Designing a minibinder against a putative pterin-4-alpha-carbinolamine dehydratase

The target is a putative pterin-4-alpha-carbinolamine dehydratase from Rhodocyclus, possibly a single domain of the protein.

Target sequence: MHGAADRLDDATAAALLGQLKGWRIVNGRLRKEVPVADFVAAMQLANAVANIAERETHHPELAIAYARVRIDFCTHDVGGLSRNDFICAARIDRLPFLSGASS

Starting minibinder, 74 residues: MSRRELRRLIEELAEEFYREIRRSQDGDRVRLEAPFYTVHVDFEGMSPEEKDRFKRMLARSFARIAIRRLRRAS

Backbone model:
Amino acid sequence: MHGAADRLDDATAAALLGQLKGWRIVNGRLRKEVPVADFVAAMQLANAVANIAERETHHPELAIAYARVRIDFCTHDVGGLSRNDFICAARIDRLPFLSGASS
Amino acid sequence: MSRRELRRLIEELAEEFYREIRRSQDGDRVRLEAPFYTVHVDFEGMSPEEKDRFKRMLARSFARIAIRRLRRAS
Repeated sequence: MHGAADRLDDATAAALLGQLKGWRIVNGRLRKEVPVADFVAAMQLANAVANIAERETHHPELAIAYARVRIDFCTHDVGGLSRNDFICAARIDRLPFLSGASS
Repeated sequence: MSRRELRRLIEELAEEFYREIRRSQDGDRVRLEAPFYTVHVDFEGMSPEEKDRFKRMLARSFARIAIRRLRRAS
């Protein structure tokens, strides 16, 4: 097994991180914390993230609070980050909810 | 399957997830690994009504995901 699920070295992960908006690498996890208006908005965002995860067959850890959703990706099989983590993150950044589509 | 049957199945499964959420709750926090994710919820700052409503919304979301996966596998 190789390619999108293979473990990235630090230099490659840093380069891919640079293409994202508001993500950080924290303790080997690709993390974004998204402020939201209330718990309904938090659940709506979590659902949108879940739809992407289902399509990509790659699932995050989610931390949901009243006005915040934290999204963590990692690739357990390789003990670190893979391109799949960054692909999912990029797709999440394109959600209307996060791309400034408050219209 | 009809829309009515699908809705009923979602509600039945959501009730089971809701019970699991309540059993798993530790103070204002819950950690769920079923059915698909690790999900941490912190209910701090929510009223009792908001907490209950959120647990039911979460349960329905898990039910919909579970059923979607089951239908996708068939």

The site on the target combines a helical face, running from Phe39 to Glu54, with a strand from Glu61 to Ala65, flanked by the loop residues His59, Pro60 and Tyr66. The starting binder pairs its second strand with that strand and lays its second helix against the helical face. All structures and outcomes here are model predictions, not experimental measurements. Each candidate is made from the incumbent, the best design so far, and compared with it.

How does A34G/F36V/H40Y/I65Q affect the binder's recognition of the target? In a binder loop, Ala34 has no lasting contact and Phe36 grazes the target's Glu54 and His59. On the second strand, His40 lies against target Glu61 and Ala63, hydrogen bonds to Glu61, and pairs its backbone with Leu62 and Ile64. Ile65, on the second helix, rests on target Glu54.

Result: Predicted recognition improves, and this candidate becomes the incumbent. Val36 nestles against target Ala50, Ala53 and Glu54 and makes a backbone hydrogen bond to His59. Tyr40 keeps the histidine's contacts except the hydrogen bond to Glu61, while Gly34 and Gln65 touch the target only lightly. Nearby, binder Tyr37 trades its hydrogen bonds to Ala50 and Glu54 and its packing against His59 for packing against Ala46 and Leu62, and binder Thr38 adds backbone pairing with Pro60. The loop may now fit more closely and extend the strand pairing, though no single substitution can be credited.

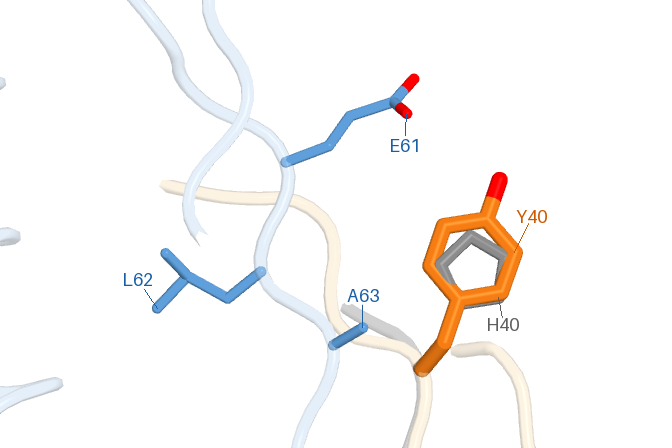
H40Y is shown with the old side chain in gray, the new one in orange, and target Glu61, Leu62 and Ala63 in blue. These views use one predicted model apiece and draw its polar contacts as dashes; a bond that most other predictions lack is treated as absent in the text.

Does F54M make the association less stable? Phe54, on the binder's second helix, sits against the target's hydrophobic Phe39, Met43 and Ile64.

Result: Yes, the association is predicted to be less stable, and the incumbent stays. Met54 reaches only Phe39. The broad, rigid ring probably bridges the target's helix and strand in a way that a slender, flexible chain cannot.

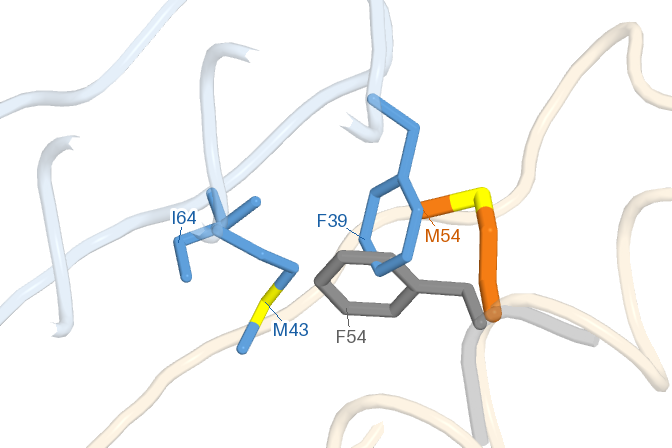
F54M is shown with target Phe39, Met43 and Ile64.

If we introduce Y37F/T38I/Y40L/R68Q, should we expect the binder to improve? Binder Tyr37 lies against target Ala46, Ala50, Pro60 and Leu62, Thr38 pairs with Pro60 and Leu62, and both make backbone hydrogen bonds to His59. Binder Tyr40 covers Glu61 and Ala63 from the paired strand, while Arg68, on the second helix, hydrogen bonds to target Asn51 and forms a salt bridge with Glu54.

Result: No, expect a large decline, so the incumbent is kept. Phe37 loses Ala46 and His59, and Ile38 gains packing against Glu61 but loses the bonds to His59 and Pro60. Leu40 keeps the tyrosine's contacts, whereas Gln68 holds none, although binder Arg69 picks up a salt bridge to Glu54. Shorter backbone pairing and the missing arginine are both plausible causes, and their effects cannot be separated.

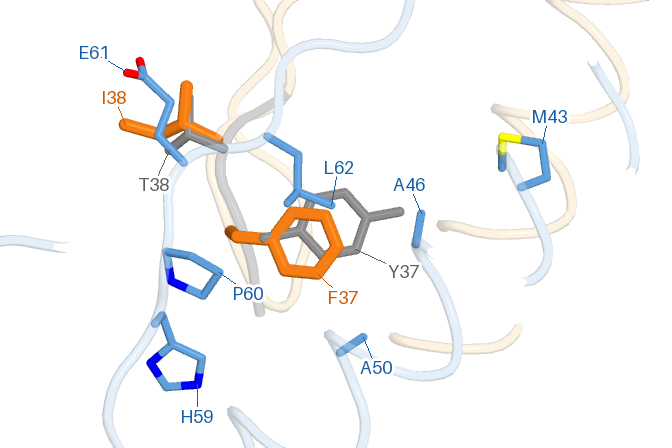
Y37F/T38I is shown with target residues including Ala46, Ala50, His59, Pro60 and Leu62.

In which direction does R53Y push binding? Arg53, on the binder's second helix, only brushes target Val40.

Result: Nowhere; predicted binding stays about level, and the substitution is not kept. Tyr53 brushes Val40 just as lightly, which suggests that the position is too peripheral for a ring to bury much surface.

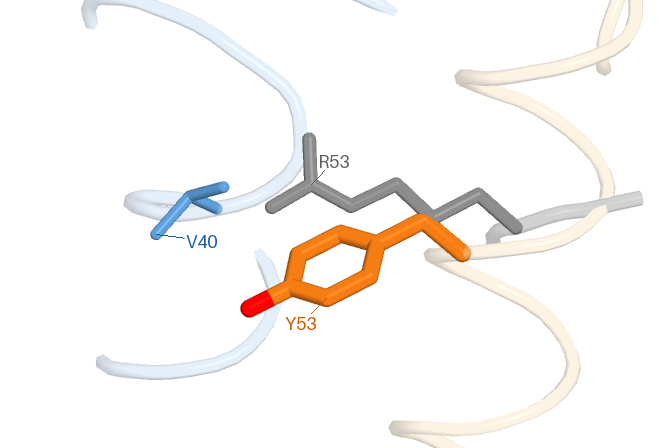
R53Y is shown with target Val40.

Relative to the incumbent, would E44R be expected to raise or lower binding? Glu44, in the loop after the binder's second strand, makes glancing contact with target Tyr66.

Result: It is expected to raise it, and E44R joins the incumbent. Arg44 has the same faint contact with Tyr66, so the contacts do not explain the gain. Reversing the charge might help through longer-range electrostatics or the shape of the loop.

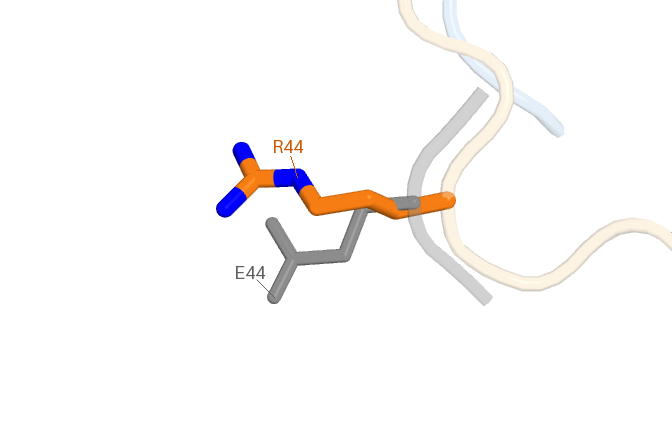
E44R is shown, with no target residue close enough to be drawn.

Is D42S/G45A better, worse or the same as the incumbent? Asp42, on the binder's second strand, pairs its backbone with target Ile64, and Gly45 in the following loop skims target Tyr66.

Result: About the same in predicted binding, so neither substitution is carried forward. Ser42 preserves the pairing, which needs no particular side chain, and Ala45 settles against Tyr66. The added methyl group may bury too little to matter, or the two changes may offset each other.

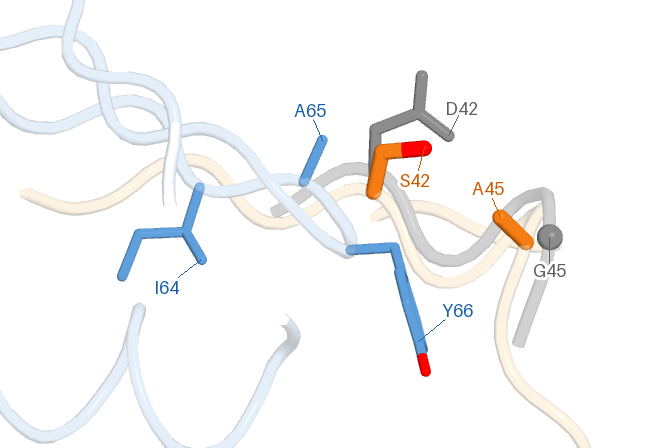
D42S/G45A is shown with target Ile64, Ala65 and Tyr66.

What does V39L/M57W do to recognition of the target? Val39, on the binder's second strand, contacts target Leu62 and Ile64, and Met57, on its second helix, lies against target Val40 and Met43.

Result: Predicted recognition suffers greatly, and the incumbent stands. Leu39 keeps the same partners, while Trp57 contacts Met43 and Asn47 and leaves Val40. Binder Tyr37 also loses target Ala46, and binder Leu58 loses Met43. Both new side chains are larger, so either or both may wedge apart a closely fitted surface.

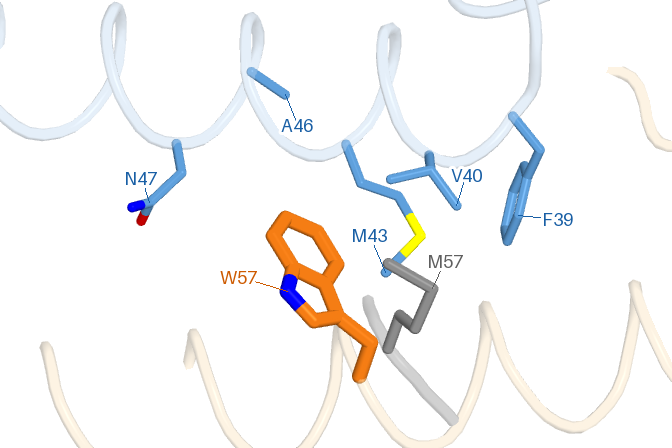
M57W is shown with target Phe39, Val40, Met43, Ala46 and Asn47.

Does D42V/M57F make the association less stable? Binder Asp42 supplies backbone pairing with target Ile64, and binder Met57 covers Val40 and Met43.

Result: Yes, it is predicted to be far less stable, and the candidate is dropped. The binder cannot be placed reliably on the target, so there are no new contacts to read. A rigid ring may fit poorly where methionine can bend, but the valine could also contribute.

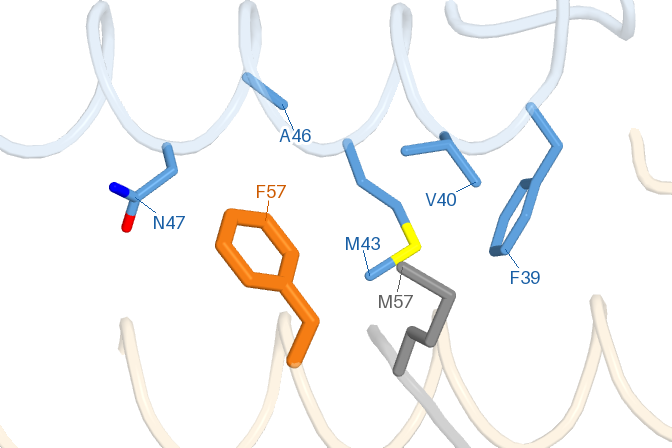
M57F is shown with target Phe39, Val40, Met43, Ala46 and Asn47.

Should we expect D42Y/M57W to improve the binder? It replaces the same binder residues, Asp42 beside target Ile64 and Met57 over target Val40 and Met43.

Result: No, expect a steep decline, leaving the incumbent in place. Again the modelled complex is too uncertain to interpret. Every candidate with an aromatic residue at binder position 57 fares much worse, which hints at limited room there, although each carries a second substitution.

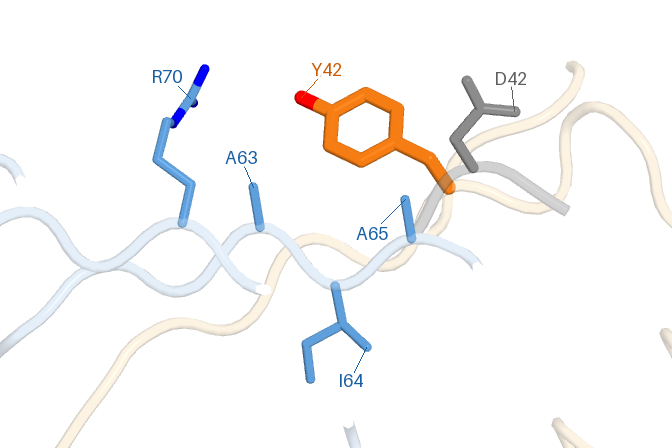
D42Y is shown with target Ala63, Ile64, Ala65 and Arg70.

Which way does F17Y/M46A move binding? Phe17, on the binder's first helix, has no persistent contact with the target, while the loop residue Met46 rests on target Phe39 and Tyr66.

Result: Upward, according to the prediction, and both substitutions enter the incumbent. Tyr17 stays off the interface, and Ala46 keeps Phe39 but gives up Tyr66. Binder Phe43 now meets target Phe39, while binder Val39 loses Leu62. Trimming the methionine may let the two aromatic rings come together, though an effect of Tyr17 on the binder's fold is also possible.

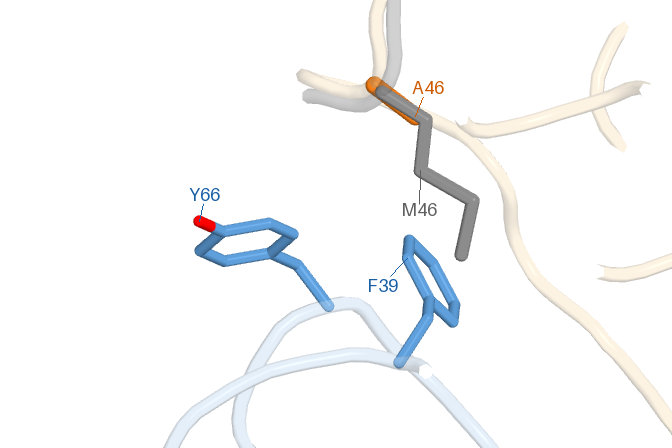
M46A is shown with target Phe39 and Tyr66.

Would D42G be expected to raise or lower binding relative to the incumbent? Binder Asp42 still meets target Ile64 through backbone hydrogen bonding.

Result: It is expected to lower it, so Asp42 stays. Gly42 makes the same pairing, and the contacts alone do not account for the loss. Glycine is flexible and a poor strand former, so it may loosen this end of the strand in a way that serine, tolerated earlier alongside G45A, does not.

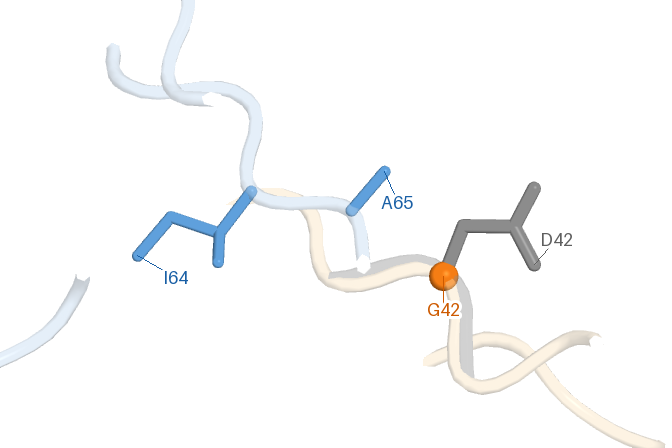
D42G is shown with target Ile64 and Ala65.

Is the R53E candidate better, worse or the same for binding? In the current incumbent, binder Arg53 has no sustained contact with the target.

Result: Predicted binding is about the same, and the incumbent is unchanged. Glu53 on the binder makes no lasting contact either. With arginine, tyrosine and glutamate all tolerated, this position appears to contribute little.

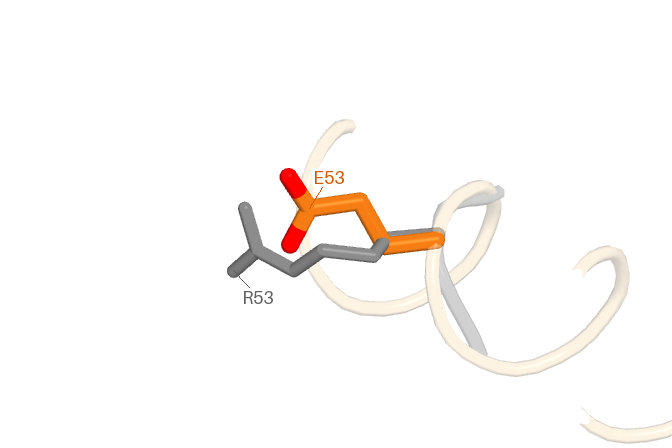
R53E is shown, with no target residue near enough to appear.

How is recognition affected by I67V? Ile67 belongs to the binder's second helix and does not engage the target.

Result: Computed recognition looks essentially the same, and Ile67 is retained. Val67 also stays clear of the target, and the binder presumably absorbs the small loss of bulk.

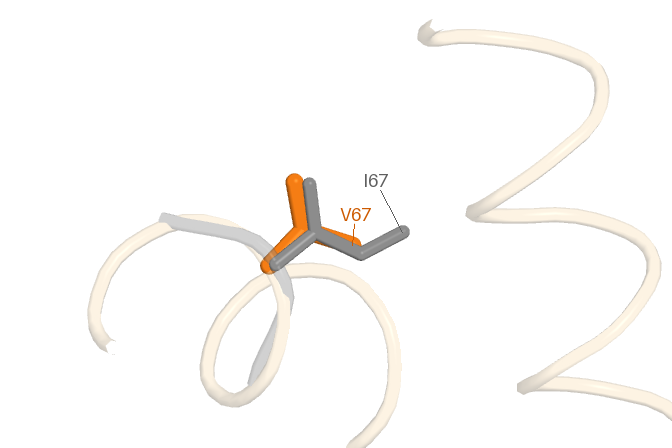
I67V is shown, with no target residue within drawing range.

Does R3E/L6A destabilise the association? Arg3 and Leu6 lie near the start of the binder's first helix, and neither holds a contact with the target.

Result: No, predicted stability is about the same, and the pair is not adopted. Glu3 and Ala6 remain off the interface. Binder Val39 regains target Leu62 with no evident benefit.

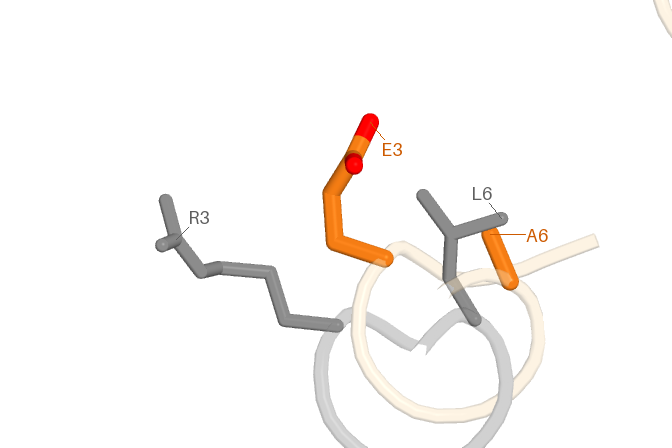
R3E/L6A is shown, with no target residue close enough to be drawn.

If we introduce D26R/R29L, is an improvement likely? Asp26, in a binder loop, and Arg29, on its first strand, have no regular partners on the target.

Result: No, expect no meaningful change, so the incumbent remains. Arg26 and Leu29 find no partners either, and the altered charges are probably too remote to matter.

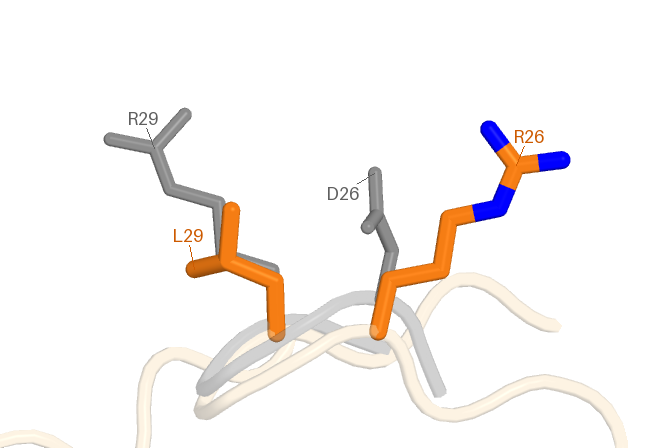
D26R/R29L is shown, with no target residue near enough to appear.

In which direction does R29L/R69K push binding? Binder Arg29 is off the interface, and Arg69, on the second helix, lightly touches target Glu54 and His59.

Result: Sharply downward in the prediction, and the candidate is set aside. Leu29 makes no contact, and Lys69 grazes the same residues as the arginine. Binder Val36 loses target Ala53, while binder Tyr37 gains a hydrogen bond to the Ala46 backbone, Arg68 gains one to Asn51, and Val39 meets Leu62. These shifts do not readily explain so large a drop. Because R29L is tolerated alongside D26R, suspicion falls on R69K, perhaps because lysine lacks arginine's broad hydrogen-bonding group, but it is not tested alone.

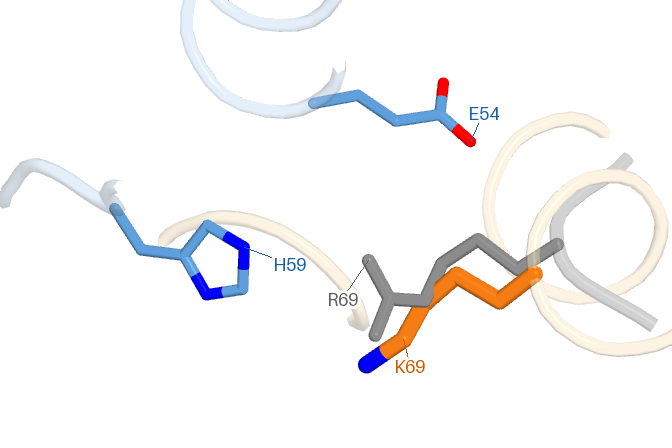
R69K is shown with target Glu54 and His59.

The best design overall carries A34G/F36V/H40Y/I65Q, E44R and F17Y/M46A. It is predicted to bind far better than the starting design, and its interface is modelled with confidence.

Final sequence: MSRRELRRLIEELAEEYYREIRRSQDGDRVRLEGPVYTVYVDFRGASPEEKDRFKRMLARSFARQAIRRLRRAS

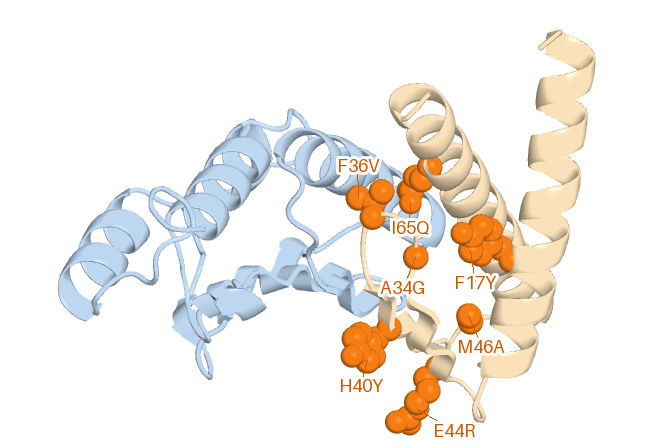
The whole final complex is shown with the target in pale blue, the binder in pale orange, and side chains that differ from the start as orange spheres.

What does this target want from a binder? The predictions favor a strand whose backbone, at binder positions 38, 40 and 42, pairs with target Pro60, Leu62 and Ile64, with Val39 against Ile64 and Tyr40 across Glu61 and Ala63. Leading into it, a compact Val36 and an aromatic Tyr37 fit around target Ala50. The hydrophobic patch formed by target Phe39, Val40, Met43 and Ile64 is best served by a ring at binder position 54, the flexible Met57, and Leu58, with Phe43 and a small Ala46 closing around target Phe39. At the polar end, binder Ser61 hydrogen bonds to target Asn47, and Arg68 and Arg72 form salt bridges with target Glu54. Arginine is also preferred to glutamate at binder position 44, for reasons that remain unclear.

The predictions disfavor methionine at binder position 54 and glycine at 42. On the weaker evidence of combined substitutions, they also argue against aromatic bulk at 57, lysine at 69, and replacing Tyr37, Thr38, Tyr40 and Arg68 together. The changes tried at binder positions 3, 6, 26, 53 and 67 leave predicted binding much as it is.